# Designing a Nanobody Against a HigA-Family Antidote Protein

The target is an addiction module antidote protein of the HigA family, from unclassified Xanthomonadales. Such proteins are the antitoxin halves of toxin-antitoxin pairs.

Target sequence: MATINKQRPPVHPGDILAEEFLLPMHMSQYRLAKECQMSPRHVNELVKRLRAVTAPTALALGKFFGVDPQWWMNLQSHYELELARRSTVVAKKVARVKPFANAA

The binder is a nanobody, a single antibody domain that grips mainly with three loops, CDR1 to CDR3.

Starting design: QVQLQESGGGLVQSGGSLRLSCAASRNDLKVLVMGWYRQAPGNQRELVASITPNGLTGYVDSVKGRFTISRDIAENTVYLQMNSLNPEDTAVYYCKGSYIDSYGYHVYWGKGTQVTVSS

Modelled complex:
């Protein structure tokens, strides 16, 4: 009997970097950092979901792996929006916002 | 929705070769990260090989030099050439496809094909 009421963590771009690229390519974080002109700390923080992908990072990762840099930015945007939806602070703030006139 | 269909599994003697195929029904292979995974009884499913949209490949250490992942864009098919097979390669082999778009991260699995290597 399956229990279905747990929210999955939203997918972070670092999860995709680790699971779809680094692990299958047998590529170290250190090598990726070198190849993409990033510090090893920067790469580690991405993989640990502690750092956002920015446009410069998306361009570097996109060029190195041959994927559209927009994919990285889309993942980041989706992650941030999903986190914000789960935030009680944001939810309280948004609850005070009223739709423009509804009948516009 | 992507549909993936594996074929080419079977029984082979140790030292032999097999070629697995994975036909994709929808998305162009040029936009998918494709991979082969395997699962032996009592074990977790493990990565075997992967190929990125731009054709970069990766392999788990235990198959490196023996297995080759490749693709045919015109036939929308991914292959796994398995040479020098040994009994430890016995498993169900699964094809995986994934891609990222403005709606998120999408993952698709095939139904699997059995590979059995006799000693």
């Amino acid at each position: 009997m399956a229990t279905i009421n747990k929210q999955r963590p939203p997918v972070h771009p670092g999860d995709i970097l680790a699971e779809e690229f680094l692990l299958p390519m047998h590529m170290s974080q250190y090598r990726l950092a070198k190849e993409c002109q990033m510090s090893p700390r920067h790469v580690n923080e991405l993989v640990k979901r502690l750092r956002a992908v920015t446009a410069p990072t998306a361009l570097a990762l996109g060029k190195f792996f041959g994927v559209d840099p927009q994919w990285w930015m889309n993942l980041q945007s989706h992650y941030e929006l999903e986190l914000a939806r789960r935030s009680t602070v944001v939810a309280k703030k948004v609850a005070r916002v009223k739709p423009f006139a509804n009948a516009a | 929705q992507v549909q993936l269909q594996e074929s080419g599994g079977g029984l082979v003697q140790s030292g032999g070769s097999l070629r697995l195929s994975c036909a994709a029904s929808r998305n162009d292979l040029k936009v998918l990260v494709m991979g082969w995974y395997r699962q032996a009884p009592g074990n977790q499913r493990e990565l075997v090989a992967s190929i990125t949209p731009n054709g970069l490949t990766g392999y788990v250490d235990s198959v490196k030099g023996r297995f080759t992942i490749s693709r045919d864009i015109a036939e929308n098919t991914v292959y796994l050439q398995m040479n020098s097979l040994n009994p430890e390669d016995t498993a169900v082999y699964y094809c995986k496809g994934s891609y990222i778009d403005s709606y998120g991260y999408h993952v698709y699995w095939g139904k699997g094909t059995q590979v059995t290597v006799s000693s």

Residues are numbered sequentially along each chain, not by an antibody scheme. Every structure and outcome here is computed by a prediction model; nothing has been measured in a lab.

In the starting model, the nanobody's CDR2 lies along a largely nonpolar part of the target. T52 packs against the target's F21 and M25, P53 against its V67, and N54 against its F65 and G66. S50 and the framework residue L47 both rest on the target's P24. CDR3 covers the other side: K96 forms a salt bridge with the target's E20, S98 and Y105 hydrogen-bond to that same glutamate, and I100 packs on the target's W71 and L75. This is the first working design, and each mutant below is compared with the working design of its moment.

## 1. S50D and S98N

According to the structural model, S50D with S98N decreases binding to the target, so the working design stays as it is. In CDR2, S50 rests on the target's P24; in CDR3, S98 hydrogen-bonds to its E20. With both mutations, the model gives no dependable placement for either new residue. One plausible factor is the negative charge that D50 brings toward a nonpolar proline.

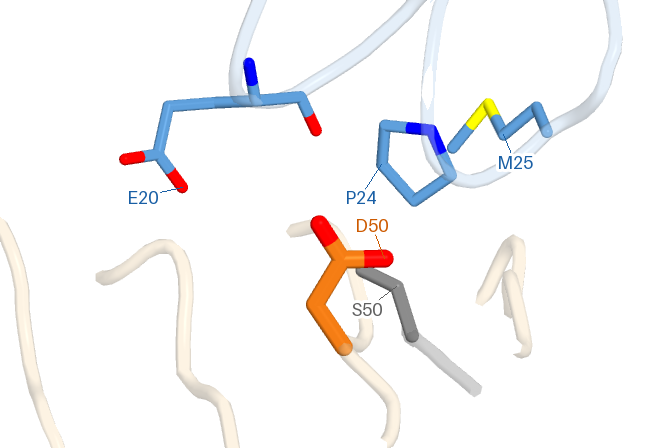
Close-up of S50D, with the old side chain in gray, the new one in orange and the target's E20, P24 and M25 in blue. The close-ups each come from a single predicted structure, whose polar contacts are dashed; the text counts only contacts that most of the models share.

## 2. Y59G and Y103R

The variant with Y59G and Y103R is predicted to associate with the target as readily as the working design, which is kept. Y59, in CDR2, pairs backbone to backbone with the target's P24. G59 keeps that pairing and adds a backbone hydrogen bond to H26. In CDR3, residue 103 only grazes the target's H78 before and after. The tyrosine side chain at 59 probably matters little, since the backbone does the bonding.

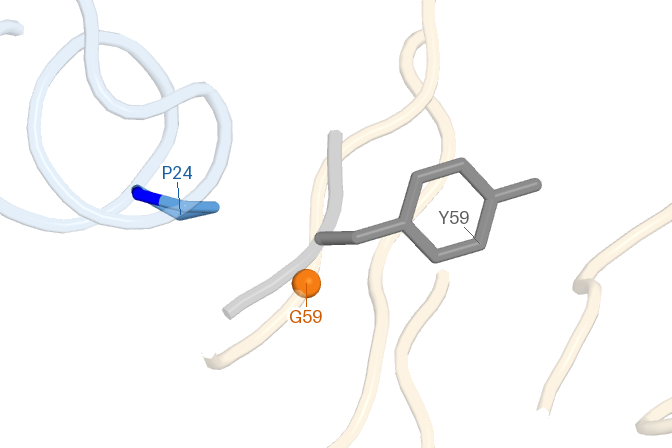
Close-up of Y59G beside the target's P24.

## 3. P53G and S98Q

Taken together, P53G and S98Q may well bind the target less tightly than the working design, which carries on unchanged. The CDR2 residue P53 packs on the target's V67, and S98 bonds to E20. Neither replacement is placed reliably, so no new contacts can be read. Q98 is longer than serine and may simply fit less well beside E20, though P53G could equally be responsible.

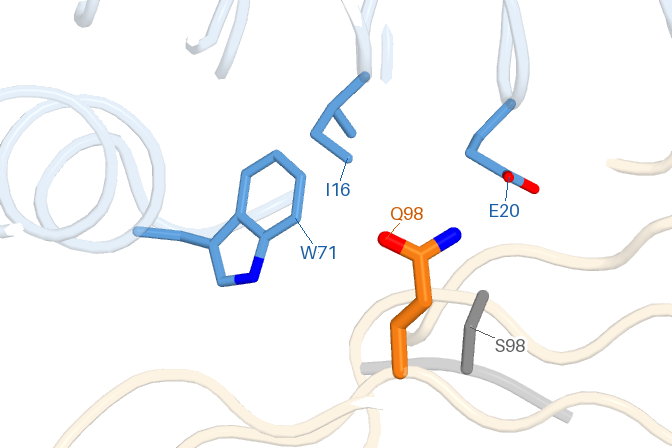
Close-up of S98Q near the target's I16, E20 and W71.

## 4. N54R and L56F

According to the structural model, N54R with L56F decreases binding to the target, and neither mutation is carried forward. Both sit in CDR2. The side chain of N54 hydrogen-bonds to the backbone of the target's F65 and packs on F65 and G66, while L56 has only slight contact with M25, F64 and F65. The model cannot settle either new residue. Arginine is much bulkier than asparagine and charged, which may suit this nonpolar stretch poorly.

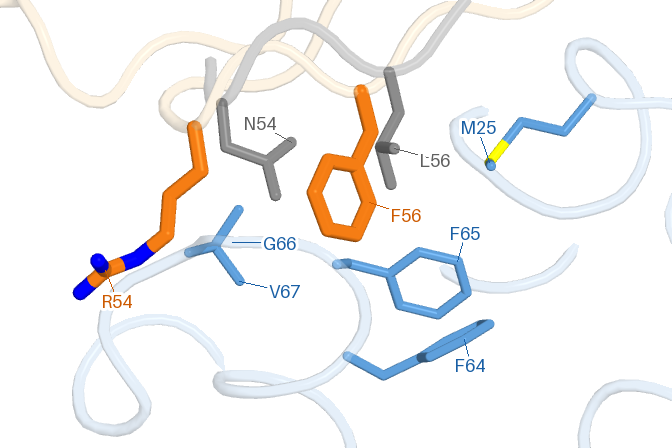
Close-up of N54R and L56F near the target's M25, F64, F65, G66 and V67.

## 5. K96I and D101T

The variant with K96I and D101T is predicted to associate with the target less readily than the working design, which remains in place. Both residues are in CDR3. K96 makes the salt bridge with the target's E20, whereas D101 makes only faint contact with N74. The new residues have no trustworthy position. Isoleucine carries no charge, so it cannot replace the salt bridge, and that loss may contribute.

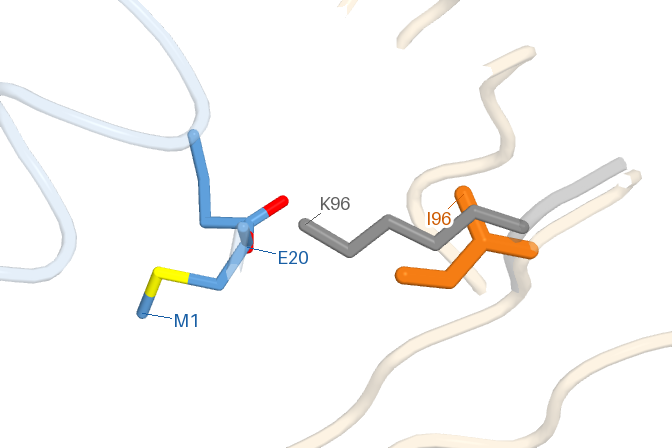
Close-up of K96I beside the target's M1 and E20.

## 6. V31P and N54S

Taken together, V31P and N54S may well bind the target as tightly as the working design, which is retained. V31, in CDR1, has no lasting contact with the target, and neither does P31. At 54, serine's side chain keeps the hydrogen bond to the backbone of F65 and still packs on F65, though it leaves G66. Nearby, L56 now packs on F64. Serine is small and polar like asparagine, which probably lets it do the same job.

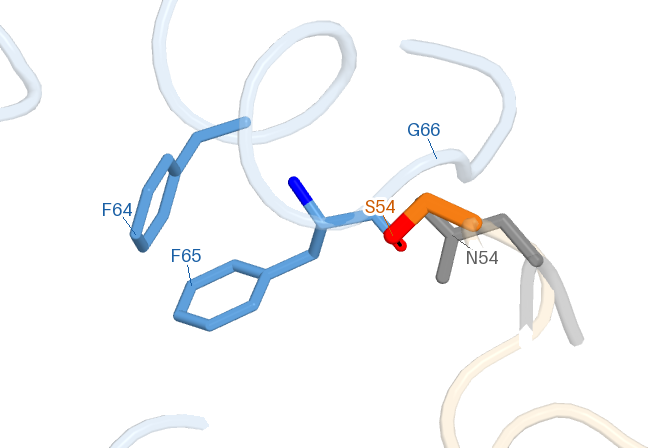
Close-up of N54S against the target's F64, F65 and G66.

## 7. P53R and S98K

According to the structural model, P53R with S98K decreases binding to the target, and the working design stands. P53 packs on the target's V67 and S98 bonds to E20; neither new residue gets a clear placement. A positive lysine near a negative glutamate might sound helpful, so charge alone does not explain the result. K98 is, however, much larger than serine, which may count against it.

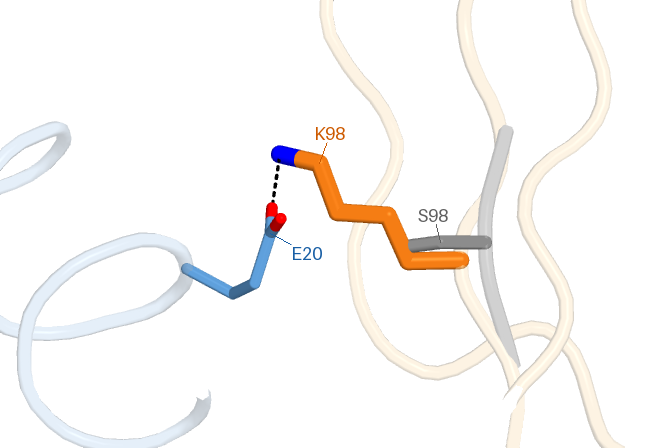
Close-up of S98K beside the target's E20.

## 8. V33L and G104S

The variant with V33L and G104S is predicted to associate with the target far more readily than the working design, and it becomes the new one. V33, in CDR1, only brushes the target's E20 and F21, while L33 packs on P24. In CDR3, residue 104 goes from no lasting contact to a backbone hydrogen bond with W71. The neighboring L32 now packs on F21, V67 and W71, though T52 loses F21, P53 loses V67 and I100 loses L75. Leucine's larger nonpolar side chain may help cover the proline, but the two mutations are not separated.

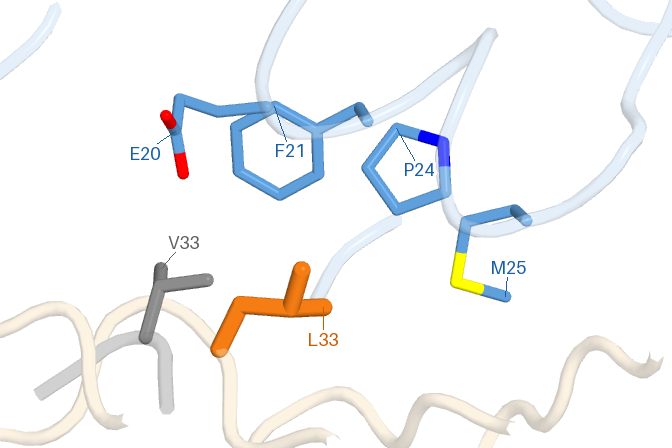
Close-up of V33L near the target's E20, F21, P24 and M25.

## 9. L33F and T52A

Taken together, L33F and T52A may well bind the target far less tightly than the working design, which is kept. F33 leaves the target's P24 and packs on E20, F21 and M25 instead. T52's packing on M25 fades to a light touch with alanine. Elsewhere, L56 comes away from F64 and F65, and Y105 loses its hydrogen bond to E20. Phenylalanine's extra bulk may disturb these neighbors, though T52A may contribute too.

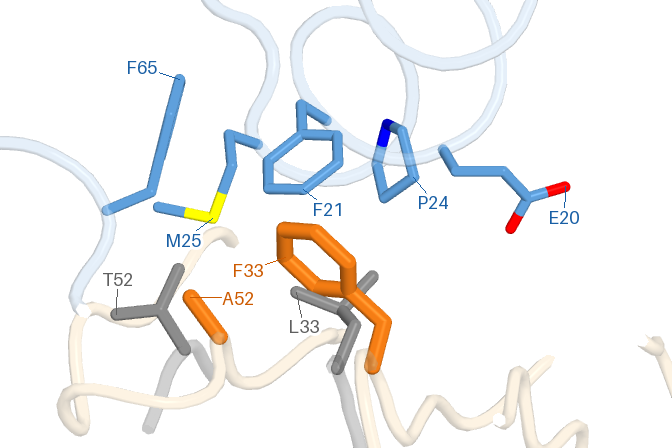
Close-up of L33F and T52A near the target's E20, F21, P24, M25 and F65.

## 10. S104T and Y105S

According to the structural model, S104T with Y105S leaves binding to the target unaffected, and the working design does not change. T104 keeps the backbone hydrogen bond to the target's W71. Y105 packs on I16, E20 and W71 and bonds to E20, but S105 hardly reaches the target. The K96 salt bridge with E20 disappears as well, as does N54's packing on F65. L33 gains M25 and T52 gains F65, which may offset some of the loss, but the contacts do not fully explain the even result.

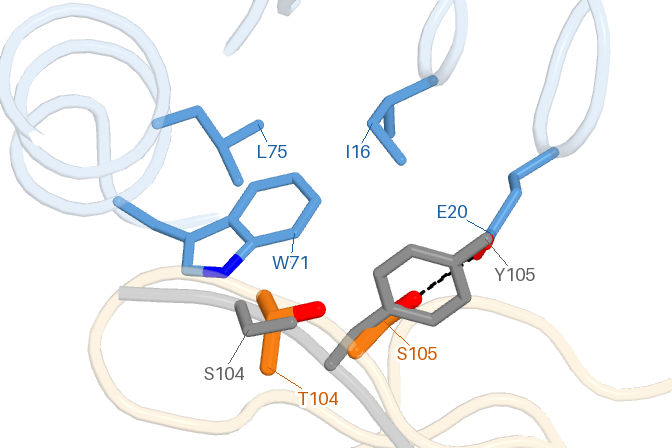
Close-up of S104T and Y105S near the target's I16, E20, W71 and L75.

## 11. N54S and D101L

The variant with N54S and D101L is predicted to associate with the target more readily than the working design, and it takes over that role. S54's side chain hydrogen-bonds to the backbone of both F64 and F65 on the target, where N54 reached only F64. S54 also pairs backbone to backbone with F65 and packs on it, giving up G66. L101 keeps the backbone hydrogen bond to W71 that D101 already had, and L56 loses M25. The added bonding at 54 may help, but D101L cannot be ruled out as the source.

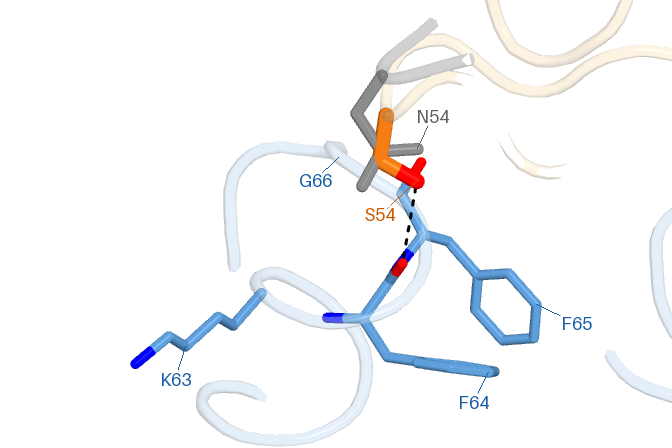
Close-up of N54S against the target's K63, F64, F65 and G66.

## 12. L32V and T52K

Taken together, L32V and T52K may well bind the target far less tightly than the working design, so both are dropped. L32, in CDR1, packs on the target's E20, F21, V67 and W71, and T52 packs on F21 and M25. The model finds no reliable position for V32 or K52. Lysine would bring a charge into nonpolar surroundings, a likely but unproven part of the problem.

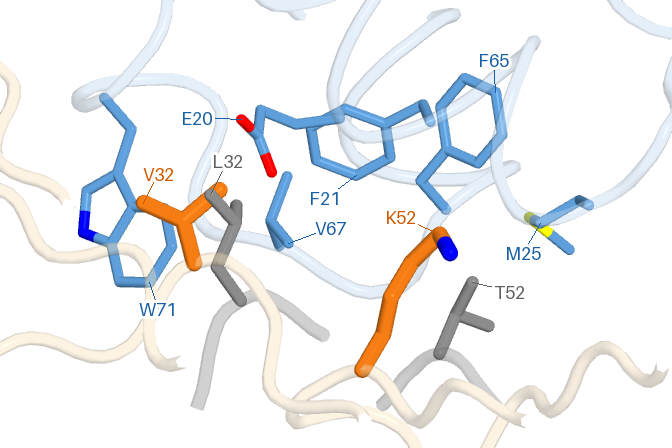
Close-up of L32V and T52K near the target's E20, F21, M25, F65, V67 and W71.

## 13. S54V and L56F

According to the structural model, S54V with L56F sharply decreases binding to the target, and the working design is unchanged. S54 holds the backbone of the target's F64 and F65, and L56 packs on those same two phenylalanines. Neither new residue is placed with any certainty. Valine's side chain cannot form hydrogen bonds, so it cannot replace those made by serine's.

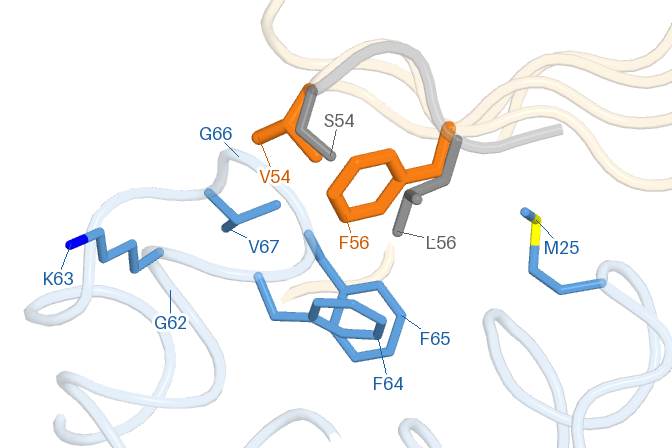
S54V and L56F laid onto the earlier design's pose, near the target's M25, G62, K63, F64, F65, G66 and V67.

## 14. L33N and S104G

The variant with L33N and S104G is predicted to associate with the target as readily as the working design, which stays. N33 gives up packing on the target's P24, but its side chain hydrogen-bonds to the backbone of E20. G104 keeps the backbone bond to W71. L56 gains M25 and M27, while V60 loses H26 and Y105 loses W71. The polar asparagine may be tolerated because it trades packing for a hydrogen bond.

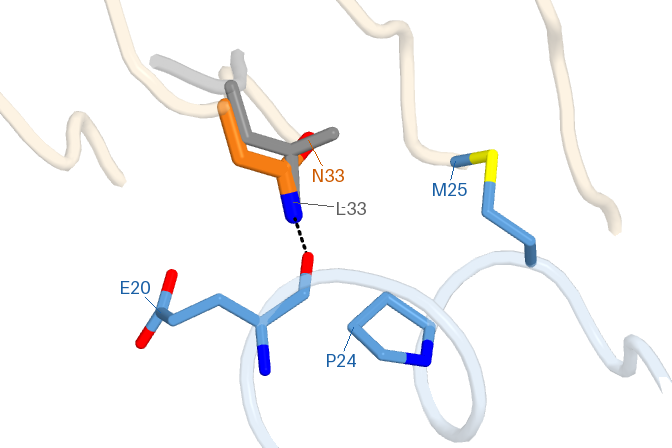
Close-up of L33N near the target's E20, P24 and M25.

## 15. S54F and S104F

Taken together, S54F and S104F may well bind the target far less tightly than the working design, which is retained. S54 bonds to the backbone of the target's F64 and F65, and S104 bonds through its own backbone to W71. The model places neither phenylalanine dependably. Both are far larger than serine, and that bulk may be hard to fit.

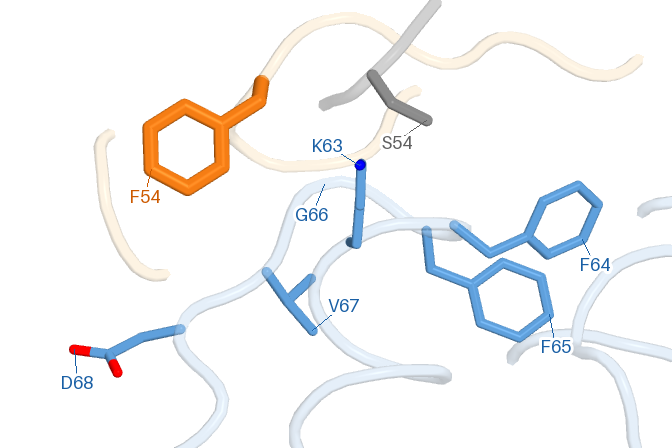
Close-up of S54F near the target's K63, F64, F65, G66, V67 and D68.

## 16. L33M and T52W

According to the structural model, L33M with T52W decreases binding to the target, and neither is adopted. M33 still packs on the target's P24. W52 actually gains contacts: it packs on F21, P24 and M25, and its side chain hydrogen-bonds to the backbone of E20. Yet S50 loses P24, P53 loses G66 and S54 loses its bond to F64's backbone. The large tryptophan may be displacing its CDR2 neighbors.

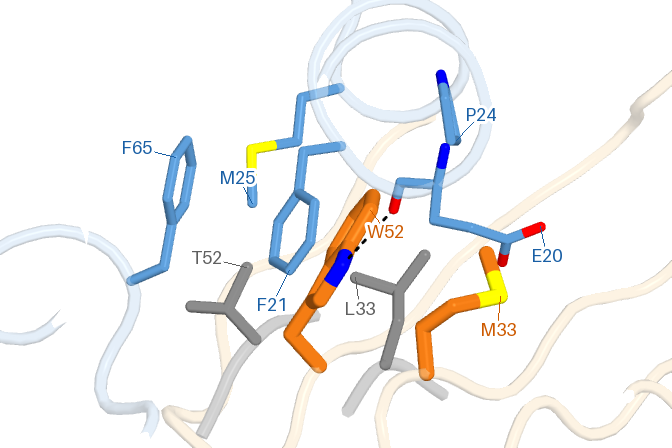
Close-up of L33M and T52W near the target's E20, F21, P24, M25 and F65.

## 17. G58S and I100A

The variant with G58S and I100A is predicted to associate with the target more readily than the working design, and it replaces it. In CDR2, G58 barely meets the target's P24 and M25. S58's side chain hydrogen-bonds to the backbone of M25, and the residue also packs on M25 and bonds to H26. In CDR3, A100 keeps W71 but gives up V67. L33 gains M25, while L32 loses E20, S50 loses P24 and L56 loses F65. Serine offers a hydroxyl that glycine lacks, which may explain part of the gain.

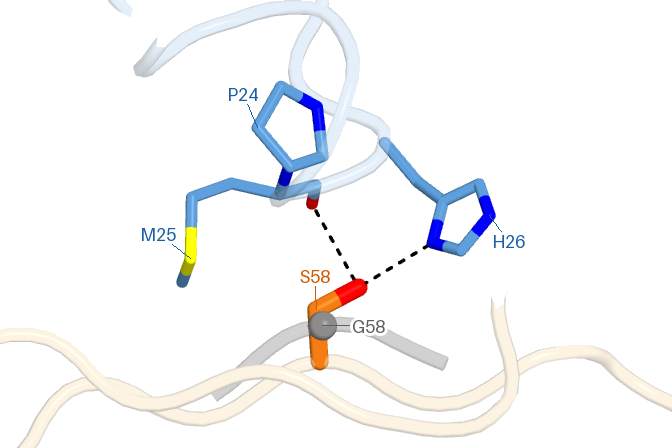
Close-up of G58S near the target's P24, M25 and H26.

## The final design

The last variant is the overall best, predicted to bind far better than the starting design. It carries V33L, N54S, G58S, I100A, D101L and G104S.

Final design: QVQLQESGGGLVQSGGSLRLSCAASRNDLKVLLMGWYRQAPGNQRELVASITPSGLTSYVDSVKGRFTISRDIAENTVYLQMNSLNPEDTAVYYCKGSYALSYSYHVYWGKGTQVTVSS

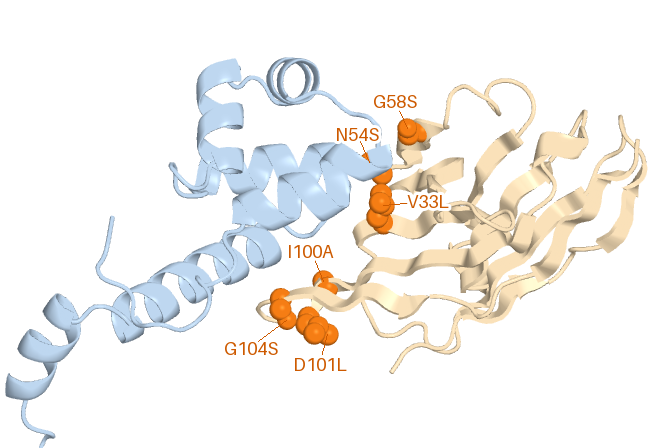
The whole final complex, with the target in pale blue, the binder in pale orange and the side chains that differ from the start as orange spheres.

## What this target wants from a binder

The predictions favor a binder that covers the target's nonpolar surface (F21, P24, M25, F65, V67 and W71) while bonding to the exposed backbone at its edges.

At binder position 54, they favor a small polar side chain: serine and asparagine both serve, while arginine, valine and phenylalanine all appear in weaker mutants, each alongside a second mutation. Serine at 58 looks useful for reaching M25 and H26, though it arrived together with I100A.

In CDR1, leucine suits 32 and 33. Asparagine at 33 also holds up, but phenylalanine and methionine do not, with the caveat that T52 changed both times. Threonine is the safest choice at 52, since alanine, lysine and tryptophan all fared worse, always beside a CDR1 mutation.

Facing the target's E20, keep serine at 98; asparagine, glutamine and lysine, all larger, each came with a predicted loss, though never alone. Lysine at 96 fits the glutamate's charge, but its salt bridge seems helpful rather than essential, because mutant 10 lost it at no predicted cost.

At 104, glycine, serine and threonine can all make the backbone bond to W71, so the side chain seems secondary as long as it is small. Positions 59 and 103 appear forgiving. Above all, avoid adding bulk or charge where CDR2 meets the nonpolar surface.